The target is DndE, a bacterial protein involved in the sulfur modification of DNA. The site is a largely helical surface with adjoining loops, and the binder is an antibody Fv. Every structure and every effect on binding described here is predicted by computation, not measured.

Target sequence: MVFKLKTSKETMRVFNDISANIHLQPFALAKIAIALSIRESAELDADSFNTDTDGLELNRQTITGEYDDLFKALIINKNGCDLSEEEYFPKYLKAHLDRGAKLLYAEYKYSGSNFYNHLANLDRSI

Starting antibody: VH: EVQLQQPGPVLVKPGASVRMSCKASGYTFTDYAMNWVKQSHGKSLEWIGIINPGNGNTKYNQKFKGKATLTVDTSSSTAYMELNSLTSEDSAVYYCTRSSLKYTLYGYLAYWGQGTSVTVSS VL: DVVLTQTPLSLPVNIGDQASISCKSTKSLSDKKGKILFDWYLQKPGQSPQLLIYLEFLRASGVPDRFSGSGSGTDFTLKISRVEAEDLGVYYCFQGYKGRTFGSGTKLEIK

Antibody residues carry H: (heavy) or L: (light) and are numbered sequentially along each chain. Residues without a prefix belong to the target. Each variant is made from, and compared with, the best design so far, called the parent.

Problem. In CDR-L2, L:Leu58 rests against Glu10, Lys102 and Tyr105. Suppose someone swaps in L:L58M. Would that be a predicted upgrade for binding?

Solution. No, a large downgrade, with no reliable pose. Methionine is also hydrophobic, so the site may need leucine's branched shape, though there are no new contacts to confirm this.

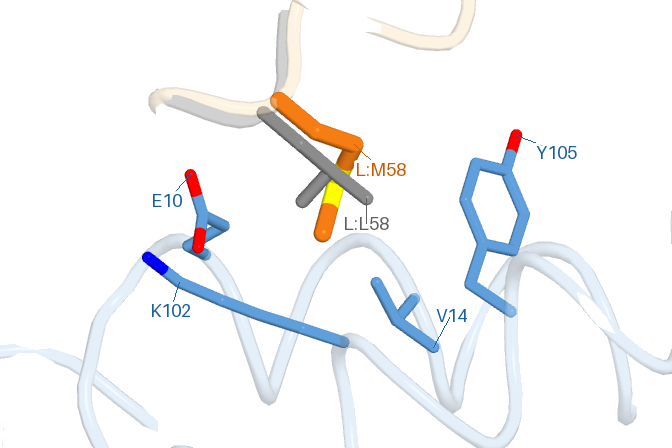
L:L58M near Glu10, Val14, Lys102 and Tyr105, with the old side chain gray, the new one orange and target residues blue. Here and below, any dashes link polar atoms that lie close in one sampled model; the text goes by what most predictions agree on, which may be fewer bonds.

Problem. In CDR-H3, H:Tyr106 lies against Tyr110. Is H:Y106R likely to strengthen predicted binding?

Solution. Yes, likely, and this variant becomes the parent. Arginine keeps the contact and adds a hydrogen bond to the Tyr110 backbone, as does the backbone of H:Tyr108. L:Tyr54 now meets Lys102, and L:Glu56 forms a salt bridge with Lys109. Arginine's long stem and polar tip may suit both the ring and backbone of Tyr110.

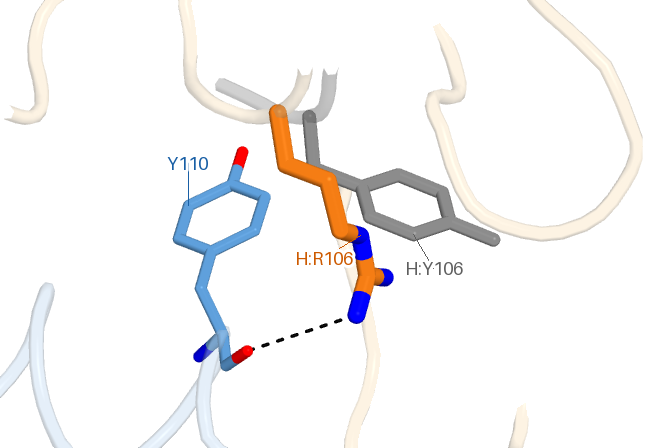
H:Y106R beside Tyr110.

Problem. The backbone of H:Tyr108 hydrogen-bonds to Tyr110. L:Arg59, in CDR-L2, makes backbone hydrogen bonds to Glu10 and Lys102 and a salt bridge with Glu10. Is predicted binding lost with H:Y108L + L:R59F?

Solution. Yes, it declines sharply. The pose moves, bringing H:Tyr103 to Arg124 and H:Leu105 to Ile126. H:Leu108 touches Tyr110 without the hydrogen bond, and L:Phe59 keeps only the bond to Lys102. A nonpolar ring is probably a poor partner for Glu10, but either mutation could be responsible.

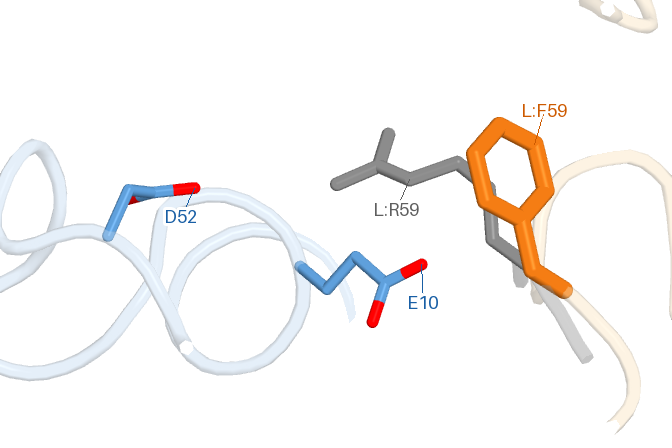
L:R59F with Glu10 and Asp52.

Problem. Suppose someone swaps in H:Y108F alone, at the CDR-H3 residue whose backbone bonds to Tyr110. Would the model call that an upgrade for binding?

Solution. No, more of a wash, and the parent stays. Phenylalanine preserves the backbone bond, suggesting that the tyrosine hydroxyl contributes little.

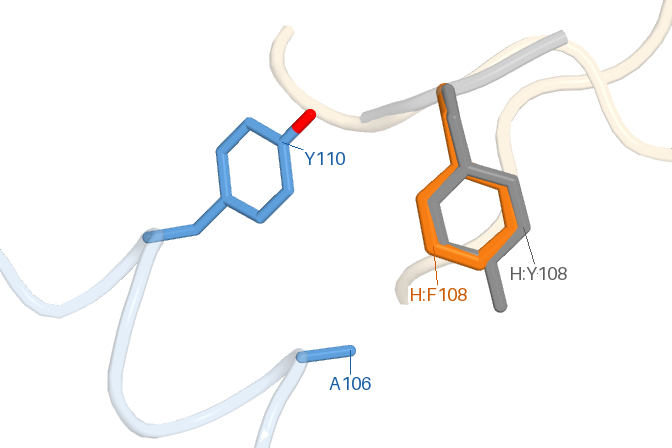
H:Y108F near Ala106 and Tyr110.

Problem. The ring of L:Phe57, in CDR-L2, covers Arg13, Val14 and Tyr105. Is L:F57A expected to strengthen binding?

Solution. No, it probably weakens it greatly. Alanine only grazes Glu10. The L:Ile36 backbone bond to Lys109 and the L:Arg59 salt bridge disappear, while H:Lys102 approaches the like-charged Arg39. The ring seems to fill a broad patch and steady the contacts around it.

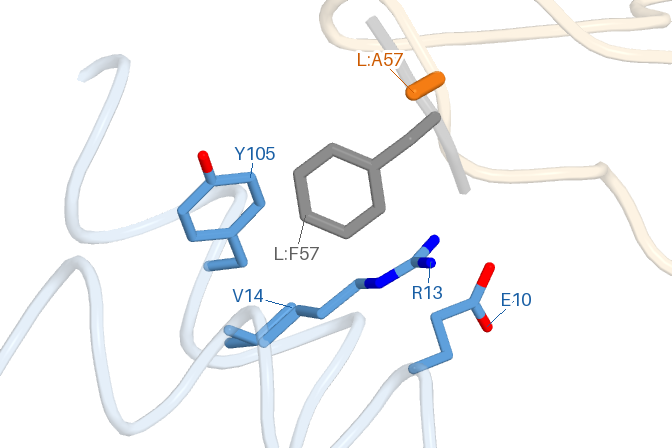
L:F57A with Glu10, Arg13, Val14 and Tyr105.

Problem. H:Arg106 leans on Tyr110 and bonds to its backbone, while L:Phe57 spans Arg13, Val14 and Tyr105. Is predicted binding lost with H:R106K + L:F57V?

Solution. Yes, it falls steeply. Lysine reproduces arginine's contacts, but valine merely brushes Glu10. L:Ile36 and L:Glu56 release Lys109, L:Arg59 loses its backbone bond to Glu10, and H:Lys102 again nears Arg39. The resemblance to L:F57A points toward the missing ring, although lysine's effect is not isolated.

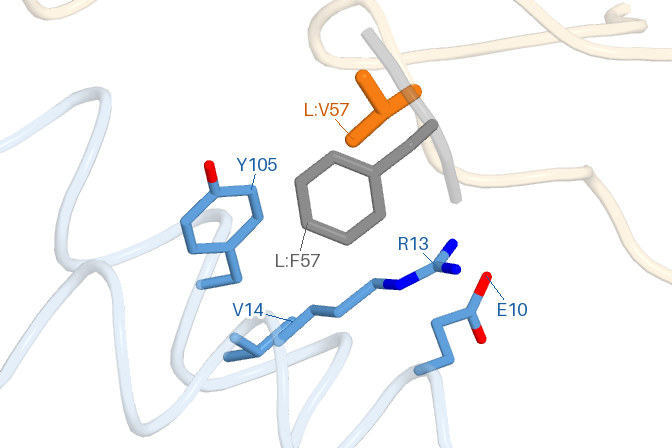
L:F57V with Glu10, Arg13, Val14 and Tyr105.

Problem. In CDR-L1, L:Lys35 lies along the target's Tyr108 and Lys109 and bonds to the backbones of Tyr108 and Gly112. Would swapping in L:K35R be a predicted upgrade for binding?

Solution. No, it comes out about even and is not kept. Arginine retains those contacts and adds a hydrogen bond to Ser111. Either long, positive side chain apparently serves these backbone carbonyls, and an extra bond need not bring a gain.

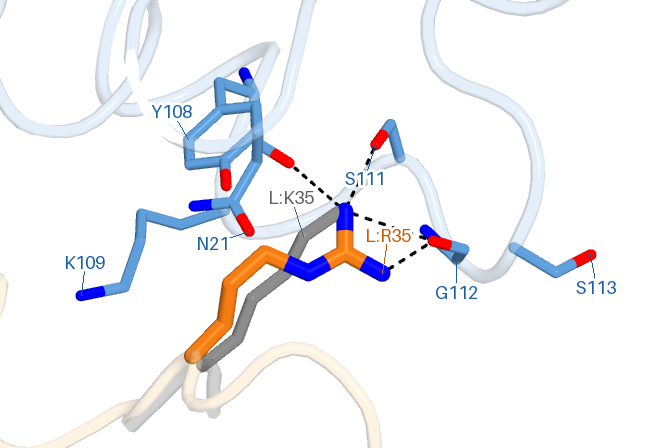
L:K35R among Asn21, Tyr108, Lys109, Ser111, Gly112 and Ser113.

Problem. H:Gly107, in CDR-H3, makes only glancing contact with Tyr110. Is H:G107A likely to strengthen binding in the model?

Solution. No, it probably weakens it substantially. Alanine does settle against Tyr110, and H:Tyr103 reaches Ser125, but H:Arg106 loses its bond to the Tyr110 backbone. Even a methyl group may crowd the loop or restrict a conformation that glycine allows.

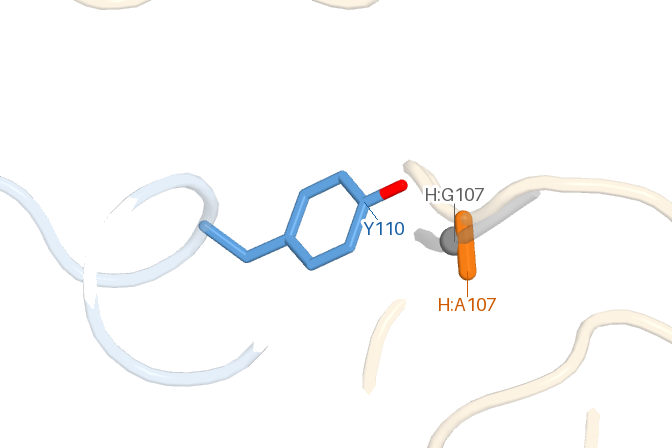
H:G107A beside Tyr110.

Problem. In CDR-L1, L:Leu37 nestles against Lys109 and Tyr110. Is predicted binding lost with L:L37Y?

Solution. Yes, it declines severely. Tyrosine keeps those contacts and bonds to the Lys109 backbone. However, L:Glu56 switches from Lys109 to Arg13, L:Tyr54 leaves Lys102, and H:Tyr108 trades its bond to Tyr110 for simple contact. The bulkier ring seems to disturb its neighbors.

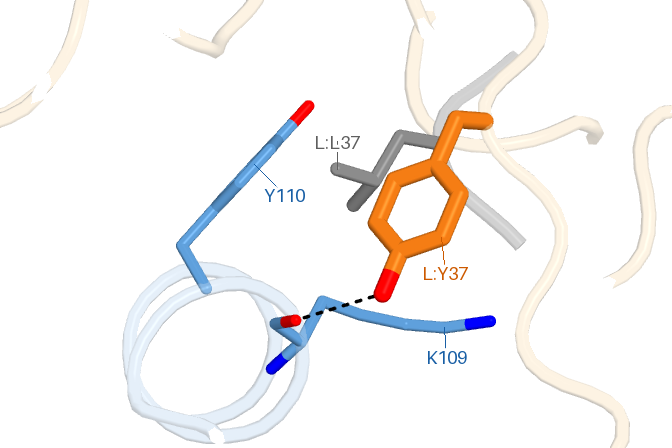
L:L37Y with Lys109 and Tyr110.

Problem. H:Arg106 touches and bonds to Tyr110, and L:Leu55, in CDR-L2, sits among Tyr105, Ala106, Lys109 and Tyr110. Suppose someone swaps in H:R106I + L:L55Q. Would predicted binding get an upgrade?

Solution. No, a major downgrade, and the complex cannot be placed reliably. Isoleucine has no polar tip, and glutamine brings an amide into largely nonpolar surroundings. Either could explain the result.

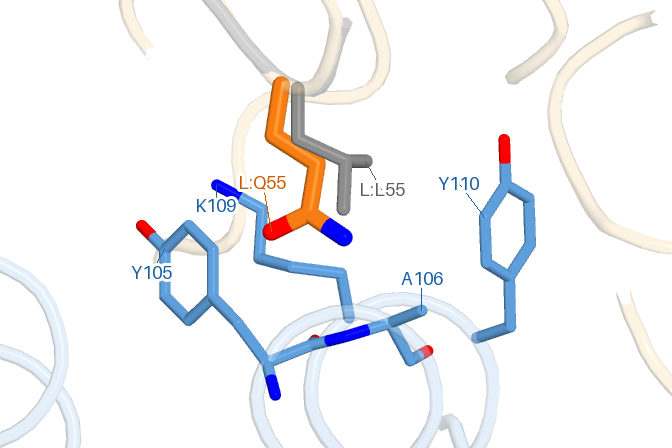
L:L55Q overlaid on the parent's pose, with Tyr105, Ala106, Lys109 and Tyr110.

Problem. Is H:G107Y, at the glycine that skims Tyr110, expected to strengthen binding?

Solution. No, it probably makes it far weaker. The antibody shifts, and the new tyrosine finds no lasting contact. L:Lys35 now meets Tyr110, but H:Leu101 leaves it, and H:Arg106 and H:Tyr108 lose their bonds to it. As with alanine, the loop appears to accommodate a side chain poorly here.

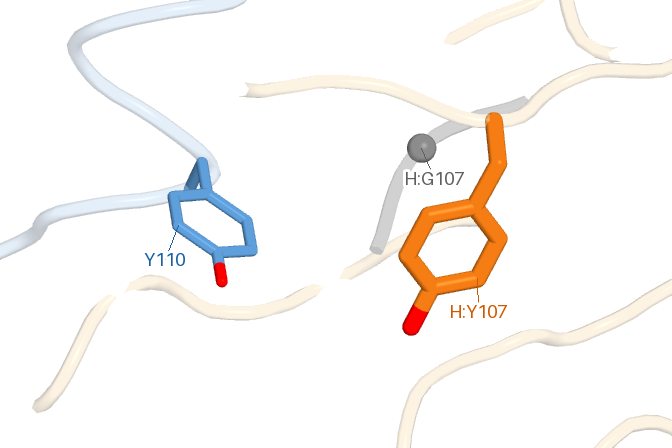
H:G107Y near Tyr110.

Problem. In CDR-H3, H:Leu101 presses against Ala106 and Tyr110, while H:Arg106 touches Tyr110 and bonds to its backbone. Is predicted binding lost with H:L101G + H:R106N?

Solution. Yes, it declines. Glycine hardly reaches Glu107, and asparagine contacts Tyr110 without the hydrogen bond. L:Ile36 and L:Glu56 also lose their links to Lys109. Shortening both side chains probably loosens the hold on Tyr110, though their effects cannot be separated.

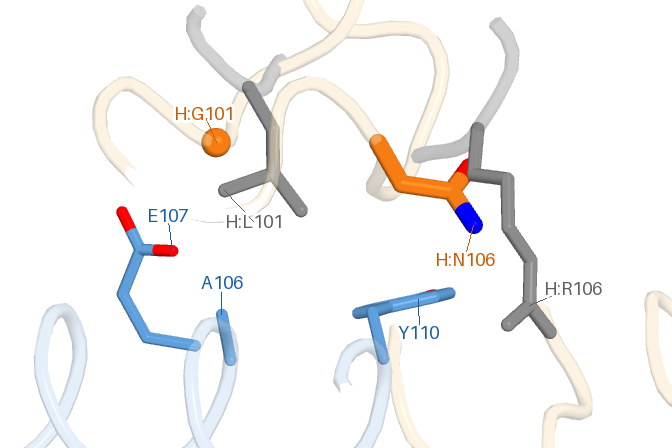
H:L101G + H:R106N with Ala106, Glu107 and Tyr110.

Problem. H:Gly107 lightly touches Tyr110, and L:Leu58 fits against Glu10, Lys102 and Tyr105. Would swapping in H:G107D + L:L58Q be a predicted upgrade for binding?

Solution. No, a steep downgrade, leaving no trustworthy pose. Aspartate adds bulk and charge in place of glycine, and glutamine makes a hydrophobic contact polar. Both positions are sensitive when mutated alone, so both may contribute.

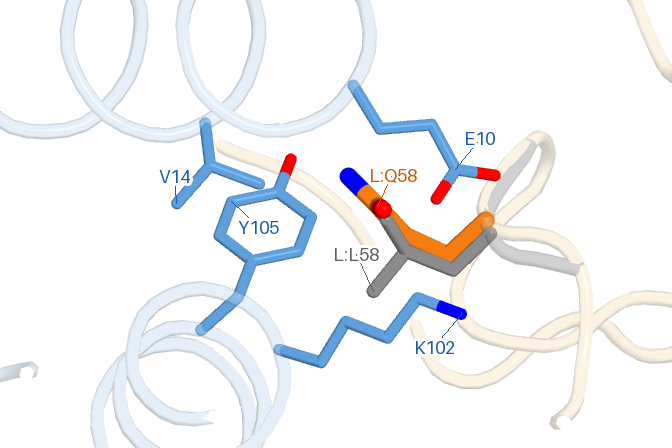
L:L58Q overlaid on the parent's pose, with Glu10, Val14, Lys102 and Tyr105.

Problem. L:Arg59 forms a salt bridge with Glu10 and backbone bonds to Glu10 and Lys102. L:Arg100, in CDR-L3, has no consistent target contact. Is L:R59H + L:R100Q likely to strengthen predicted binding?

Solution. Yes, likely, and both mutations pass into the new parent. Histidine keeps the backbone bonds and replaces the salt bridge with a hydrogen bond to Glu10, while L:Gln100 has no stable contact either. Less positive charge may help at a site rich in lysine and arginine, but the contacts do not explain the gain, and neither mutation can be credited alone.

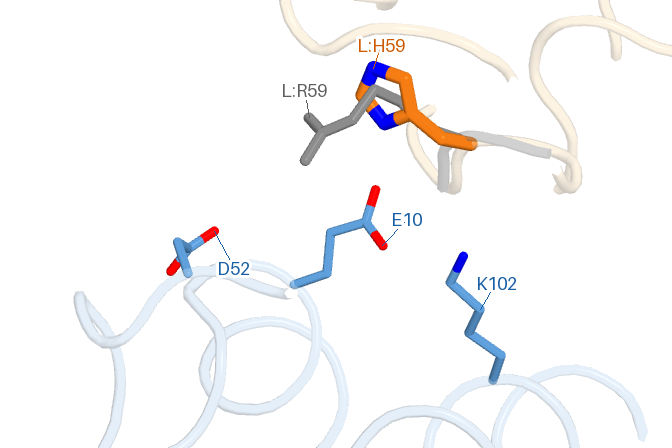
L:R59H with Glu10, Asp52 and Lys102.

Problem. H:Leu101 now contacts Ala106, Glu107 and Tyr110, and L:Leu58 still meets Glu10, Lys102 and Tyr105. Is predicted binding lost with H:L101A + L:L58V?

Solution. Yes, it drops sharply. Alanine reaches only Tyr110, valine keeps leucine's partners, and L:Phe57 gains contact with Glu10. In CDR-L1, L:Lys33 leaves Ser113, L:Lys35 loses a bond to Ser111, and L:Ile36 loses its bond to Lys109. One or both smaller side chains may seat the antibody less snugly.

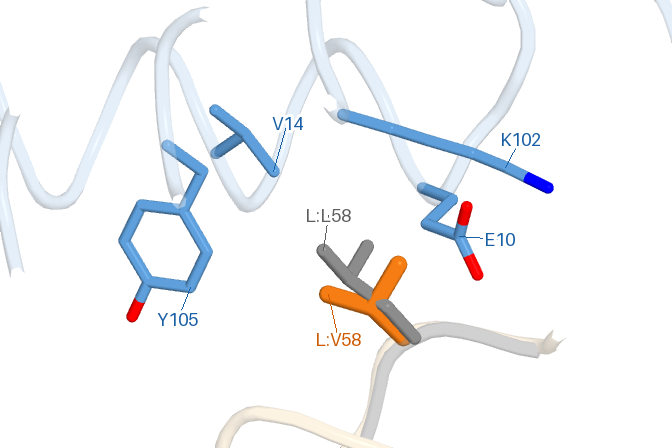
L:L58V with Glu10, Val14, Lys102 and Tyr105.

Problem. Suppose someone swaps in L:L58R, replacing the leucine beside Glu10, Lys102 and Tyr105. Would that be a predicted upgrade for binding?

Solution. No, a large downgrade, with no dependable pose. Arginine could in principle pair with Glu10, but it also brings a long, positive side chain near Lys102. Together with the other substitutions here, this suggests a space closely matched to leucine.

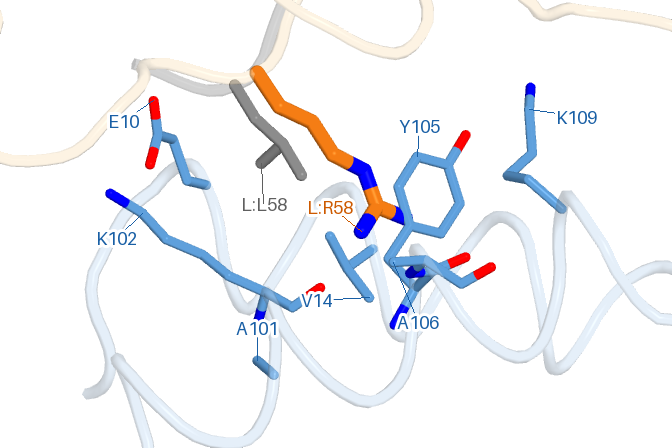
L:L58R overlaid on the parent's pose, with Glu10, Val14, Ala101, Lys102, Tyr105, Ala106 and Lys109.

Problem. In this parent, H:Arg106 rests on Tyr110 without the earlier hydrogen bond. L:His59 bonds to Glu10 through its side chain, and to Glu10 and Lys102 through its backbone. Is H:R106Y + L:H59R expected to strengthen binding?

Solution. No, it probably weakens it. Tyrosine only skims Tyr110, and L:Lys35 loses its bond to Ser111, although L:Arg59 keeps the backbone bonds and restores the salt bridge. Poorer contact with Tyr110 fits the earlier gain from H:Y106R, but the light-chain reversal may also matter.

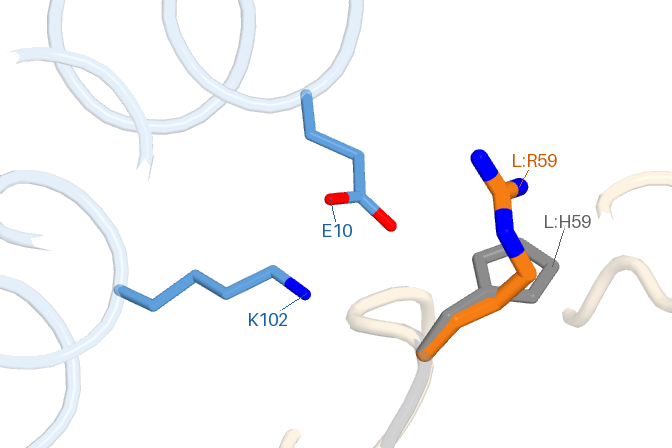
L:H59R with Glu10 and Lys102.

The best design overall carries H:Y106R + L:R59H + L:R100Q. It has a confidently modelled interface and is predicted to bind far better than the starting antibody.

Final antibody: VH: EVQLQQPGPVLVKPGASVRMSCKASGYTFTDYAMNWVKQSHGKSLEWIGIINPGNGNTKYNQKFKGKATLTVDTSSSTAYMELNSLTSEDSAVYYCTRSSLKYTLRGYLAYWGQGTSVTVSS VL: DVVLTQTPLSLPVNIGDQASISCKSTKSLSDKKGKILFDWYLQKPGQSPQLLIYLEFLHASGVPDRFSGSGSGTDFTLKISRVEAEDLGVYYCFQGYKGQTFGSGTKLEIK

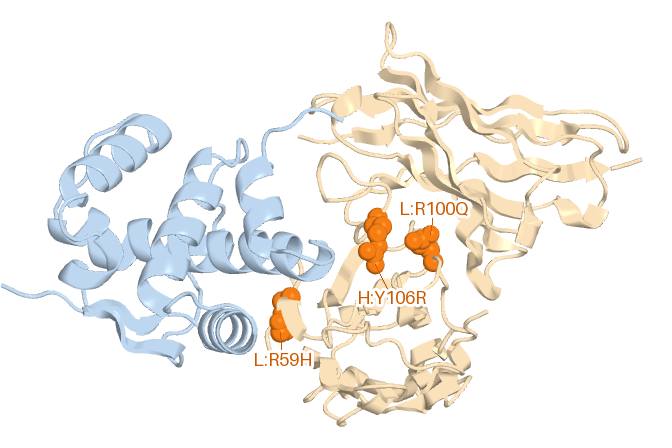
The final complex, with the target pale blue, the antibody pale orange and side chains that differ from the start as orange spheres.

On the helical face around Val14 and Tyr105, the predictions favor closely fitted hydrophobic side chains: an aromatic ring at L:57 and leucine at L:58. Around Lys109 and Tyr110, they favor leucine at L:37, arginine at H:106 and glycine at H:107, with either tyrosine or phenylalanine at H:108. The leucines at L:55 and H:101 also look worth keeping, though they are mutated only in pairs.

At the polar edges, the predictions favor lysine or arginine at L:35 for the target's backbone carbonyls, and the best design pairs L:Glu56 with Lys109. Glu10 appears to suit a hydrogen-bond donor at L:59, with histidine favored when accompanied by L:Gln100. The predictions argue against shrinking L:Phe57, replacing L:Leu58, or adding bulk at H:107 or L:37, where even a new contact can come at the expense of the surrounding network.